Client: The target is a UbiD family decarboxylase from Paenibacillaceae.

Target sequence: MSIESYRAEVYGLKGKPKTEKMLLFSAILTEILESLNVEPIIVGGFSVELYTRNSYLTEDIDFVLNGRDKANQVLLDLGFEKQGKDWYHKEVGLIVEIPDNWLDGDYSRVTKLNIGNGRYVKVIGIEDIICDRLRACKFWRSQSDCEWAFRLYYAHRERIDMKYLKQKATKDGTYEIVEEWIEKNNE

Starting minibinder: GPYNSGDPNAYAAILLSRRIREAFGPMTAEEIAEREAAFLAEVARENPDNPYLVEEAREILEDLKSQ

Computed backbone of the complex, before any changes:
């Protein structure tokens, strides 16, 4: 499919509900970038939104990916404009940020979310987004992110790899928070 | 839940969740309780072969009522 055809699809997202157009766009971008050997992974607030059944809401999509220059050119070709660190699609109402080149986490834990028609998005693993929110909680002193880290942990507690979570949190310097959760859960 | 790796219902469940939170999020627990049966019936009609989505809607509505 040509870049002009993809651009038309992106403009066609105008007017769709916010979460739907964010996921549909992310799947289009993933298809384009993977054809260029670039793997975009959804991180940050949008991944929190997805893991919390939309109880957390965000306005922007954060990607990590190993090909920023290629991604920048694709975003330009799709009609985005850069303002500071953010990419804006004014017509469709999308905001994209590429905060880092590499996942702070384990690539084998990245999750595919199927969007249909052979399209998907890739999302940071649950353990890694919990640890991301723990770092914001402790090192950015974000009290709301302390709460969201716990909500993510609790909602997914039956399927989290606790050995990995504890190891990552220890390496990050946030383990005492996880220890408090375990002690509370045992009361 | 709807966000398991490889879950074929995950995308539909995410979209349904956002729809519910926008529609019912401003309401009181009493207002939700008055409307939930009709809404769940609508979800069932829209998704006749997928009882999972009706159960997801019920769980989200219960979450909203408990806030």
């Amino acid at each position: 499919m040509s870049i002009e055809s993809y651009r038309a699809e992106v403009y066609g997202l105008k007017g769709k509900p916010k979460t739907e157009k964010m996921l549909l766009f992310s799947a289009i971008l993933t298809e384009i970038l993977e054809s260029l050997n670039v793997e975009p992974i959804i991180v940050g607030g949008f991944s929190v939104e997805l893991y919390t059944r939309n109880s957390y809401l965000t306005e922007d999509i954060d990607f990590v990916l190993n090909g920023r220059d290629k991604a920048n050119q694709v975003l330009l070709d799709l009609g985005f404009e850069k303002q500071g660190k953010d990419w804006y699609h004014k017509e469709v109402g999308l905001i994209v940020e590429i905060p880092d080149n590499w996942l702070d986490g384990d690539y084998s834990r990245v999750t595919k979310l199927n969007i249909g028609n052979g399209r998907y998005v890739k999302v940071i693993g649950i353990e890694d987004i919990i640890c991301d929110r723990l770092r914001a909680c402790k090192f950015w002193r974000s009290q709301s992110d302390c709460e969201w880290a716990f909500r993510l942990y609790y909602a997914h507690r039956e399927r989290i790899d606790m050995k990995y979570l504890k190891q990552k949190a220890t390496k990050d310097g946030t383990y005492e928070i996880v220890e408090e959760w375990i002690e509370k859960n045992n009361e | 839940g709807p966000y398991n790796s490889g879950d074929p219902n995950a995308y539909a469940a995410i979209l349904l969740s956002r729809r519910i939170r926008e529609a019912f999020g401003p309401m009181t627990a009493e207002e939700i309780a008055e409307r939930e049966a009709a809404f769940l019936a609508e979800v069932a009609r829209e998704n006749p072969d997928n009882p999972y989505l009706v159960e997801e809607a019920r769980e989200i509505l219960e979450d909203l009522k408990s806030q």

Consultant: All structures here are computed, so every effect on binding is a prediction rather than a measurement.

Client: What happens to binding when the binder carries R21T?

Consultant: It probably deteriorates. Arg21, in the binder's first helix, hydrogen-bonds to the backbone of target Arg53 and lies against Asn54 and Ser55. The threonine variant has no reliable pose, perhaps because the side chain is too short to reach them. The starting design stays as the template, our best so far.

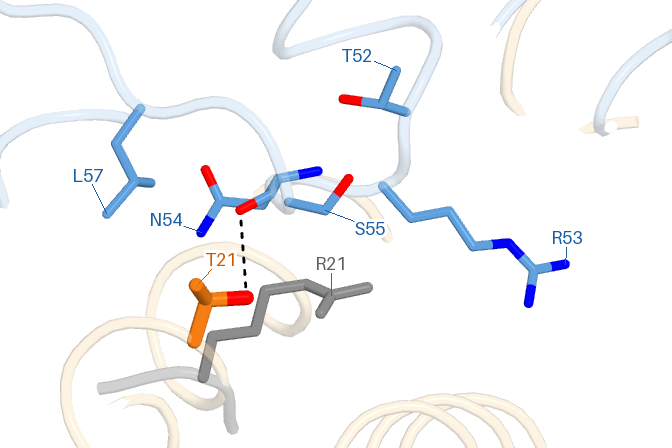
R21T near target Arg53, Asn54 and Ser55, with the old side chain gray, the new one orange and target residues blue. Only one of the repeated predictions is pictured each time, with dashes for its possible hydrogen bonds; only those that persist from model to model count as bonds in the text.

Client: I only have budget for variants that improve binding. Does R21Q qualify?

Consultant: It doesn't; predicted binding goes down. Glutamine is longer than threonine and can donate hydrogen bonds, yet this variant's placement is also uncertain. Both steps suggest that this target loop prefers arginine's reach and guanidinium group.

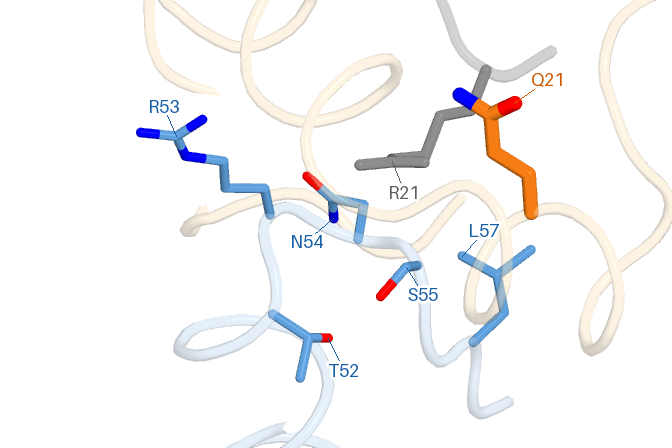
R21Q overlaid on the template's pose, beside target Arg53, Asn54 and Ser55.

Client: Does R18E improve complementarity at the interface?

Consultant: Yes, modelled binding improves greatly. Binder Arg18 touches target Lys18, Thr19, Asn54 and Leu57, hydrogen-bonds to Thr19 and forms a salt bridge with Glu49. Glutamate gives up that bridge but hydrogen-bonds to the backbone of target Lys18, Thr19 and Glu20 and to the Thr19 side chain, while resting against Pro17. A target helix begins here, and a carboxylate plausibly caps its exposed amide groups. Binder Tyr3 loses contact with target Leu50, but R18E enters the template.

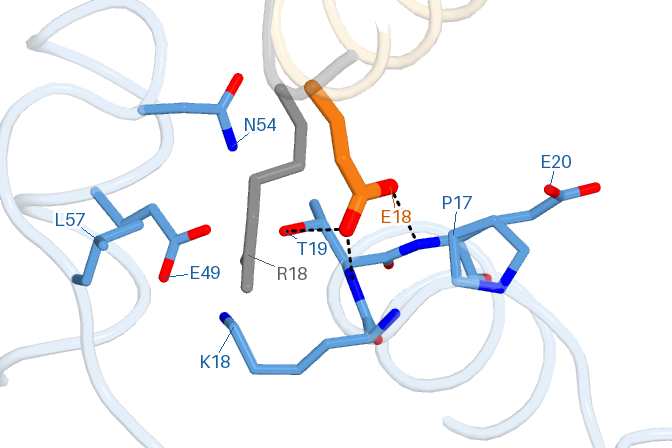
R18E with target Pro17, Lys18, Thr19, Glu20 and Glu49.

Client: Predict the direction in which L15R shifts affinity.

Consultant: Downward; affinity likely drops sharply. Leu15, in the binder's first helix, leans on target Glu20. Arginine might seem a natural partner for that acid, but no dependable pose emerges. The spot may need compact nonpolar packing more than an opposite charge.

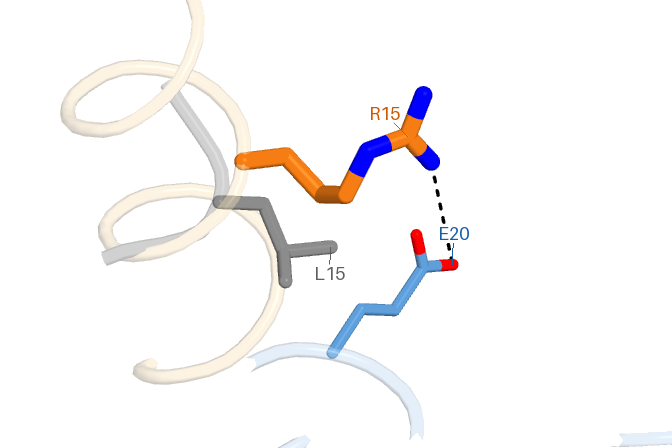
L15R beside target Glu20.

Client: Should Y11F be considered a downgrade from the template?

Consultant: Yes, a large predicted downgrade. Tyr11, also in the first helix, sits against target Leu23 and Ile115. Phenylalanine lacks only the hydroxyl, yet the binder can no longer be placed with confidence. The contacts don't explain so large an effect.

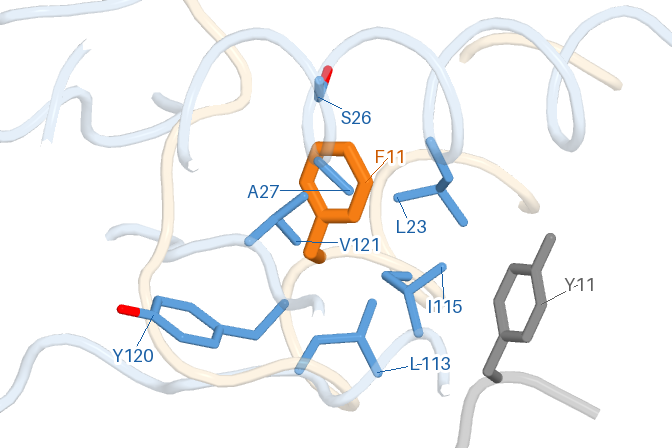
Y11F overlaid on the template's pose, near target Leu23, Leu113 and Ile115.

Client: Tell me whether S5Q improves affinity.

Consultant: No, computed affinity drops steeply. Ser5, in the binder's opening loop, touches target Thr111, and the glutamine variant finds no convincing pose. A longer polar side chain may be hard to accommodate there.

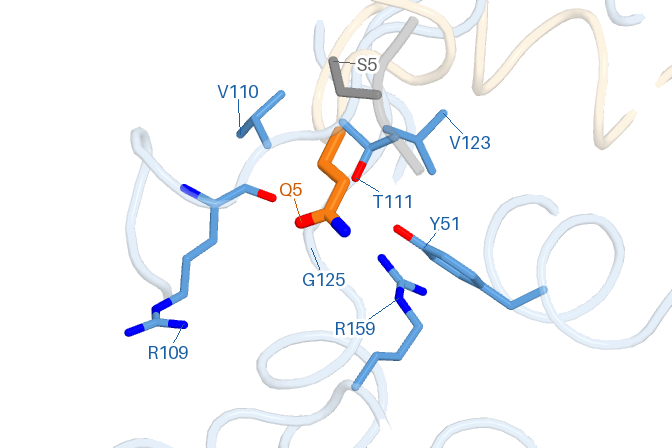
S5Q overlaid on the template's pose, near target Tyr51, Thr111 and Val123.

Client: What happens to binding with Y3T+D63E?

Consultant: It probably improves. Binder Tyr3 lies against target Arg159 and hydrogen-bonds to it through its own backbone, whereas Thr3 only grazes Ser108 and Val110. In the binder's third helix, Asp63 has no steady contact, and Glu63 just brushes target Ser55.

The pose shifts: binder Asn4 gains a backbone-to-backbone hydrogen bond with target Lys112, binder Glu56 settles against target Arg53, and binder Ser5 leaves target Thr111. That rearrangement may explain the gain, but neither replacement can be credited alone. Both join the template.

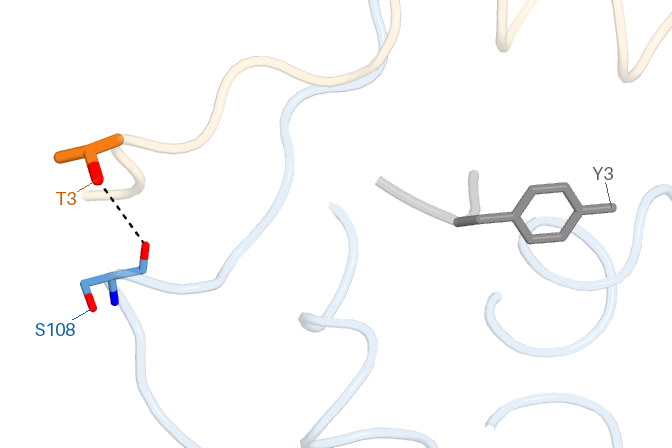
Y3T near target Ser108, with the earlier binder overlaid on the new pose.

Client: Does S5L qualify for my budget?

Consultant: It qualifies; predicted binding goes up. Binder Ser5 now only skims target Lys112 and Asn114, while leucine nestles against Leu50, Tyr51 and Val123. Covering that hydrophobic patch is the likely benefit. Binder Thr3 and Asn4 also gain packing against target Arg53 and Arg159, respectively, although the previous step's new Asn4 hydrogen bond and Glu56 packing disappear. The template takes S5L.

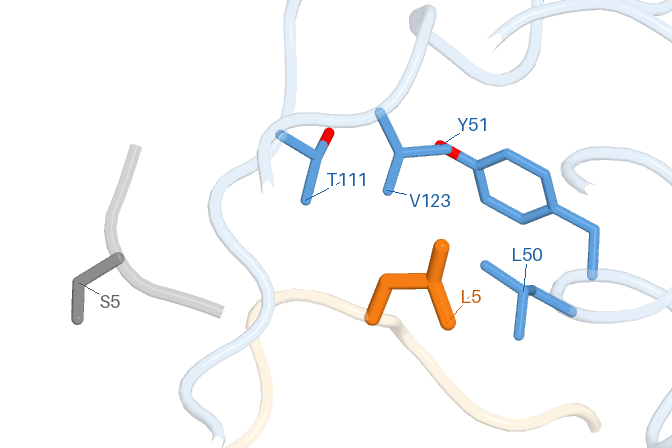
S5L with target Leu50, Tyr51 and Val123, the earlier binder overlaid on the new pose.

Client: On this template, does Y11F improve complementarity?

Consultant: No, modelled binding is about unchanged. Either ring contacts target Leu23 and Ile115, though binder Thr3 loses its contact with target Arg53. The hydroxyl looks dispensable here, so the earlier penalty apparently depends on the rest of the binder. Tyr11 stays.

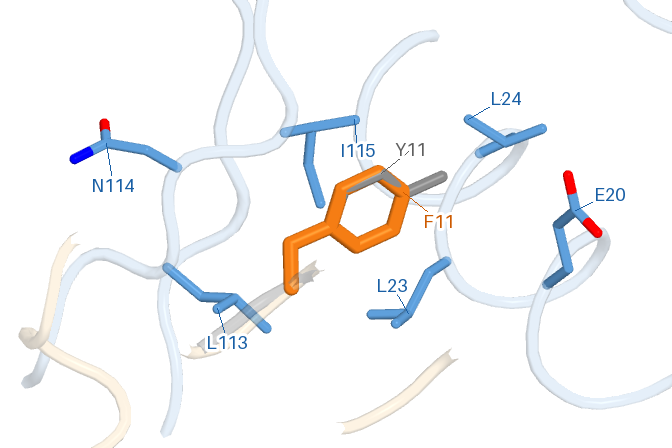
Y11F beside target Leu23, Leu24 and Ile115.

Client: Which way does G6A shift affinity?

Consultant: Neither way; affinity is expected to stay about the same. At this binder loop position, glycine and alanine both make only glancing contact with target Thr111 and Lys112. The added methyl seems to find little to grip, and the template keeps Gly6.

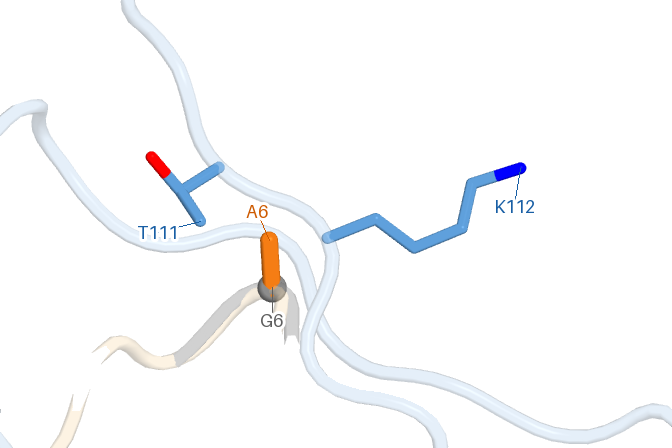
G6A near target Thr111 and Lys112.

Client: Is L15G+E22I a downgrade?

Consultant: Yes, a severe one in the predictions. The binder adopts a different pose, in which Gly15 makes a backbone hydrogen bond with target Ile115 in place of leucine's packing against Glu20. Binder Glu22 grazes target Pro17, while Ile22 has no lasting contact. Glycine removes a packing side chain and may loosen the first helix, but this step cannot separate the two replacements.

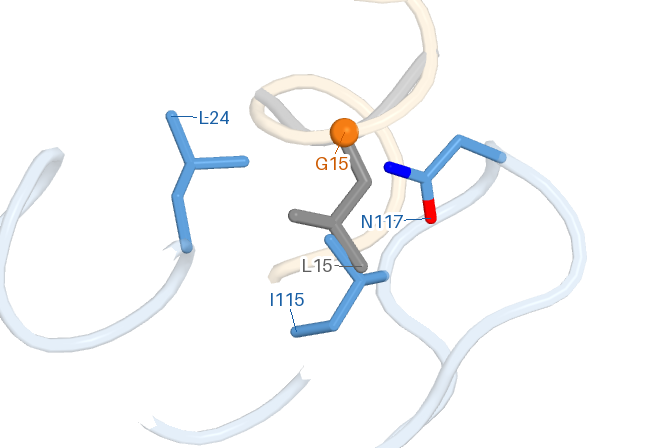
L15G with target Leu24, Ile115 and Asn117, the earlier binder overlaid on the new pose.

Client: Does L5W improve affinity for the target?

Consultant: No, computed affinity drops. Tryptophan keeps leucine's contacts with target Leu50, Tyr51 and Val123 and adds Thr111 and Leu113, while binder Thr3 comes away from target Arg53. Touching more residues need not mean fitting better, and the large ring may crowd the patch.

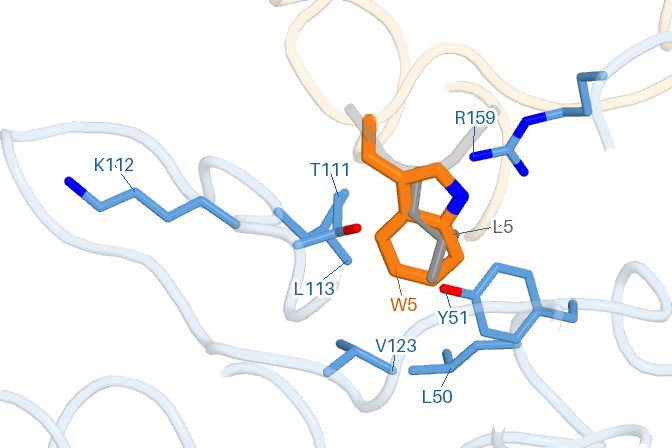
L5W among target Leu50, Tyr51, Thr111, Leu113 and Val123.

Client: What happens when the binder carries E59L?

Consultant: Binding probably stays level. Glu59, in the binder's third helix, forms a salt bridge with target Arg53, whereas leucine makes no steady contact. The bridge may matter little because binder Glu56 also pairs with that arginine. The template keeps Glu59.

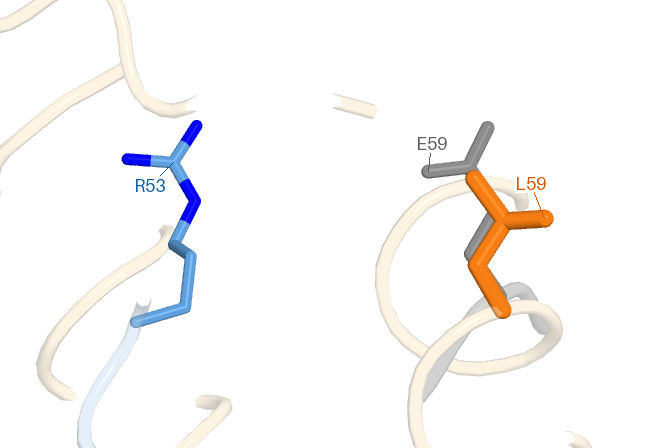
E59L near target Arg53.

Client: Does L5F earn a place in the budget?

Consultant: It doesn't; predicted binding goes down. Like tryptophan, phenylalanine reaches target Thr111 and Leu113 as well as Leu50, Tyr51 and Val123. Both aromatics trail leucine, which suggests that its smaller, branched shape fits better.

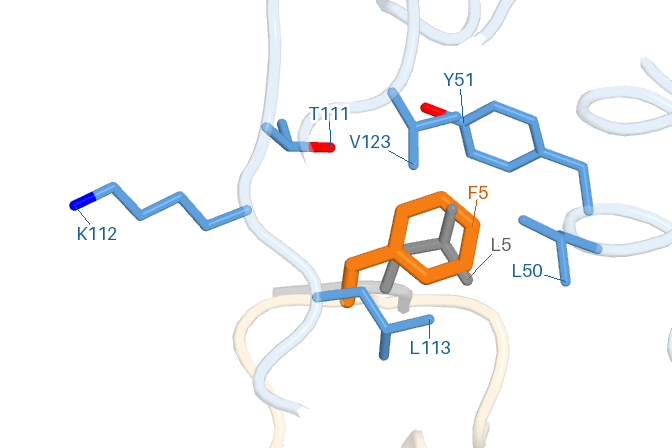
L5F among target Leu50, Tyr51, Thr111, Leu113 and Val123.

Client: Does I14E+E56D improve complementarity?

Consultant: No, modelled binding worsens greatly. Binder Ile14 rests on target Leu50 and Leu113, and binder Glu56 forms a salt bridge with target Arg53. The variant has no trustworthy pose. Burying a charge against leucines is probably costly, and the shorter aspartate may reach the arginine poorly, but their shares of the loss are unknown.

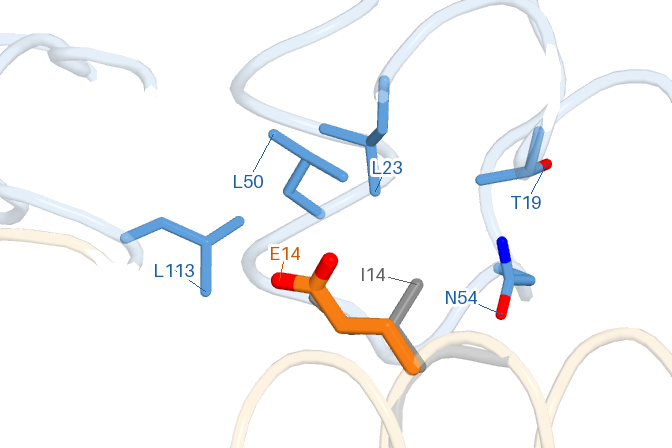
I14E overlaid on the template's pose, near target Leu23, Leu50 and Leu113.

Client: Which design ranks best overall?

Consultant: The template carrying Y3T+S5L+R18E+D63E. It is predicted to bind far better than the start, with a confidently modelled interface.

Its sequence: GPTNLGDPNAYAAILLSERIREAFGPMTAEEIAEREAAFLAEVARENPDNPYLVEEAREILEELKSQ

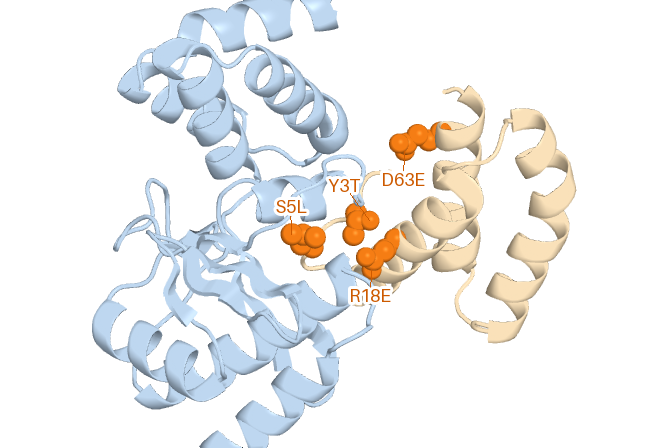
The final complex, with the target pale blue, the binder pale orange and the side chains that differ from the start as orange spheres.

Client: What does this target want from a binder?

Consultant: The predictions favor a first helix that pairs polar anchors with nonpolar packing. Binder Glu18 appears to cap the target helix at Lys18 through Glu20, while binder Ser17 and Arg21 hold the target loop from Arg53 to Ser55. Binder Tyr11 supplies a ring for target Leu23 and Ile115, binder Ile14 covers target Leu50 and Leu113, and binder Leu15 meets target Glu20.

In the opening loop, they favor leucine at position 5 against target Leu50, Tyr51 and Val123. Binder Thr3 and Glu63 are supported only as a pair. Binder Glu56 and Glu59 offer acids to target Arg53, though Glu59 looks replaceable.

They disfavor threonine or glutamine at binder position 21, arginine at 15 or 18, and glutamine or large aromatics at 5, along with L15G+E22I and I14E+E56D. Phenylalanine at 11 is tolerated in one template and costly in another, so tyrosine is the safer choice.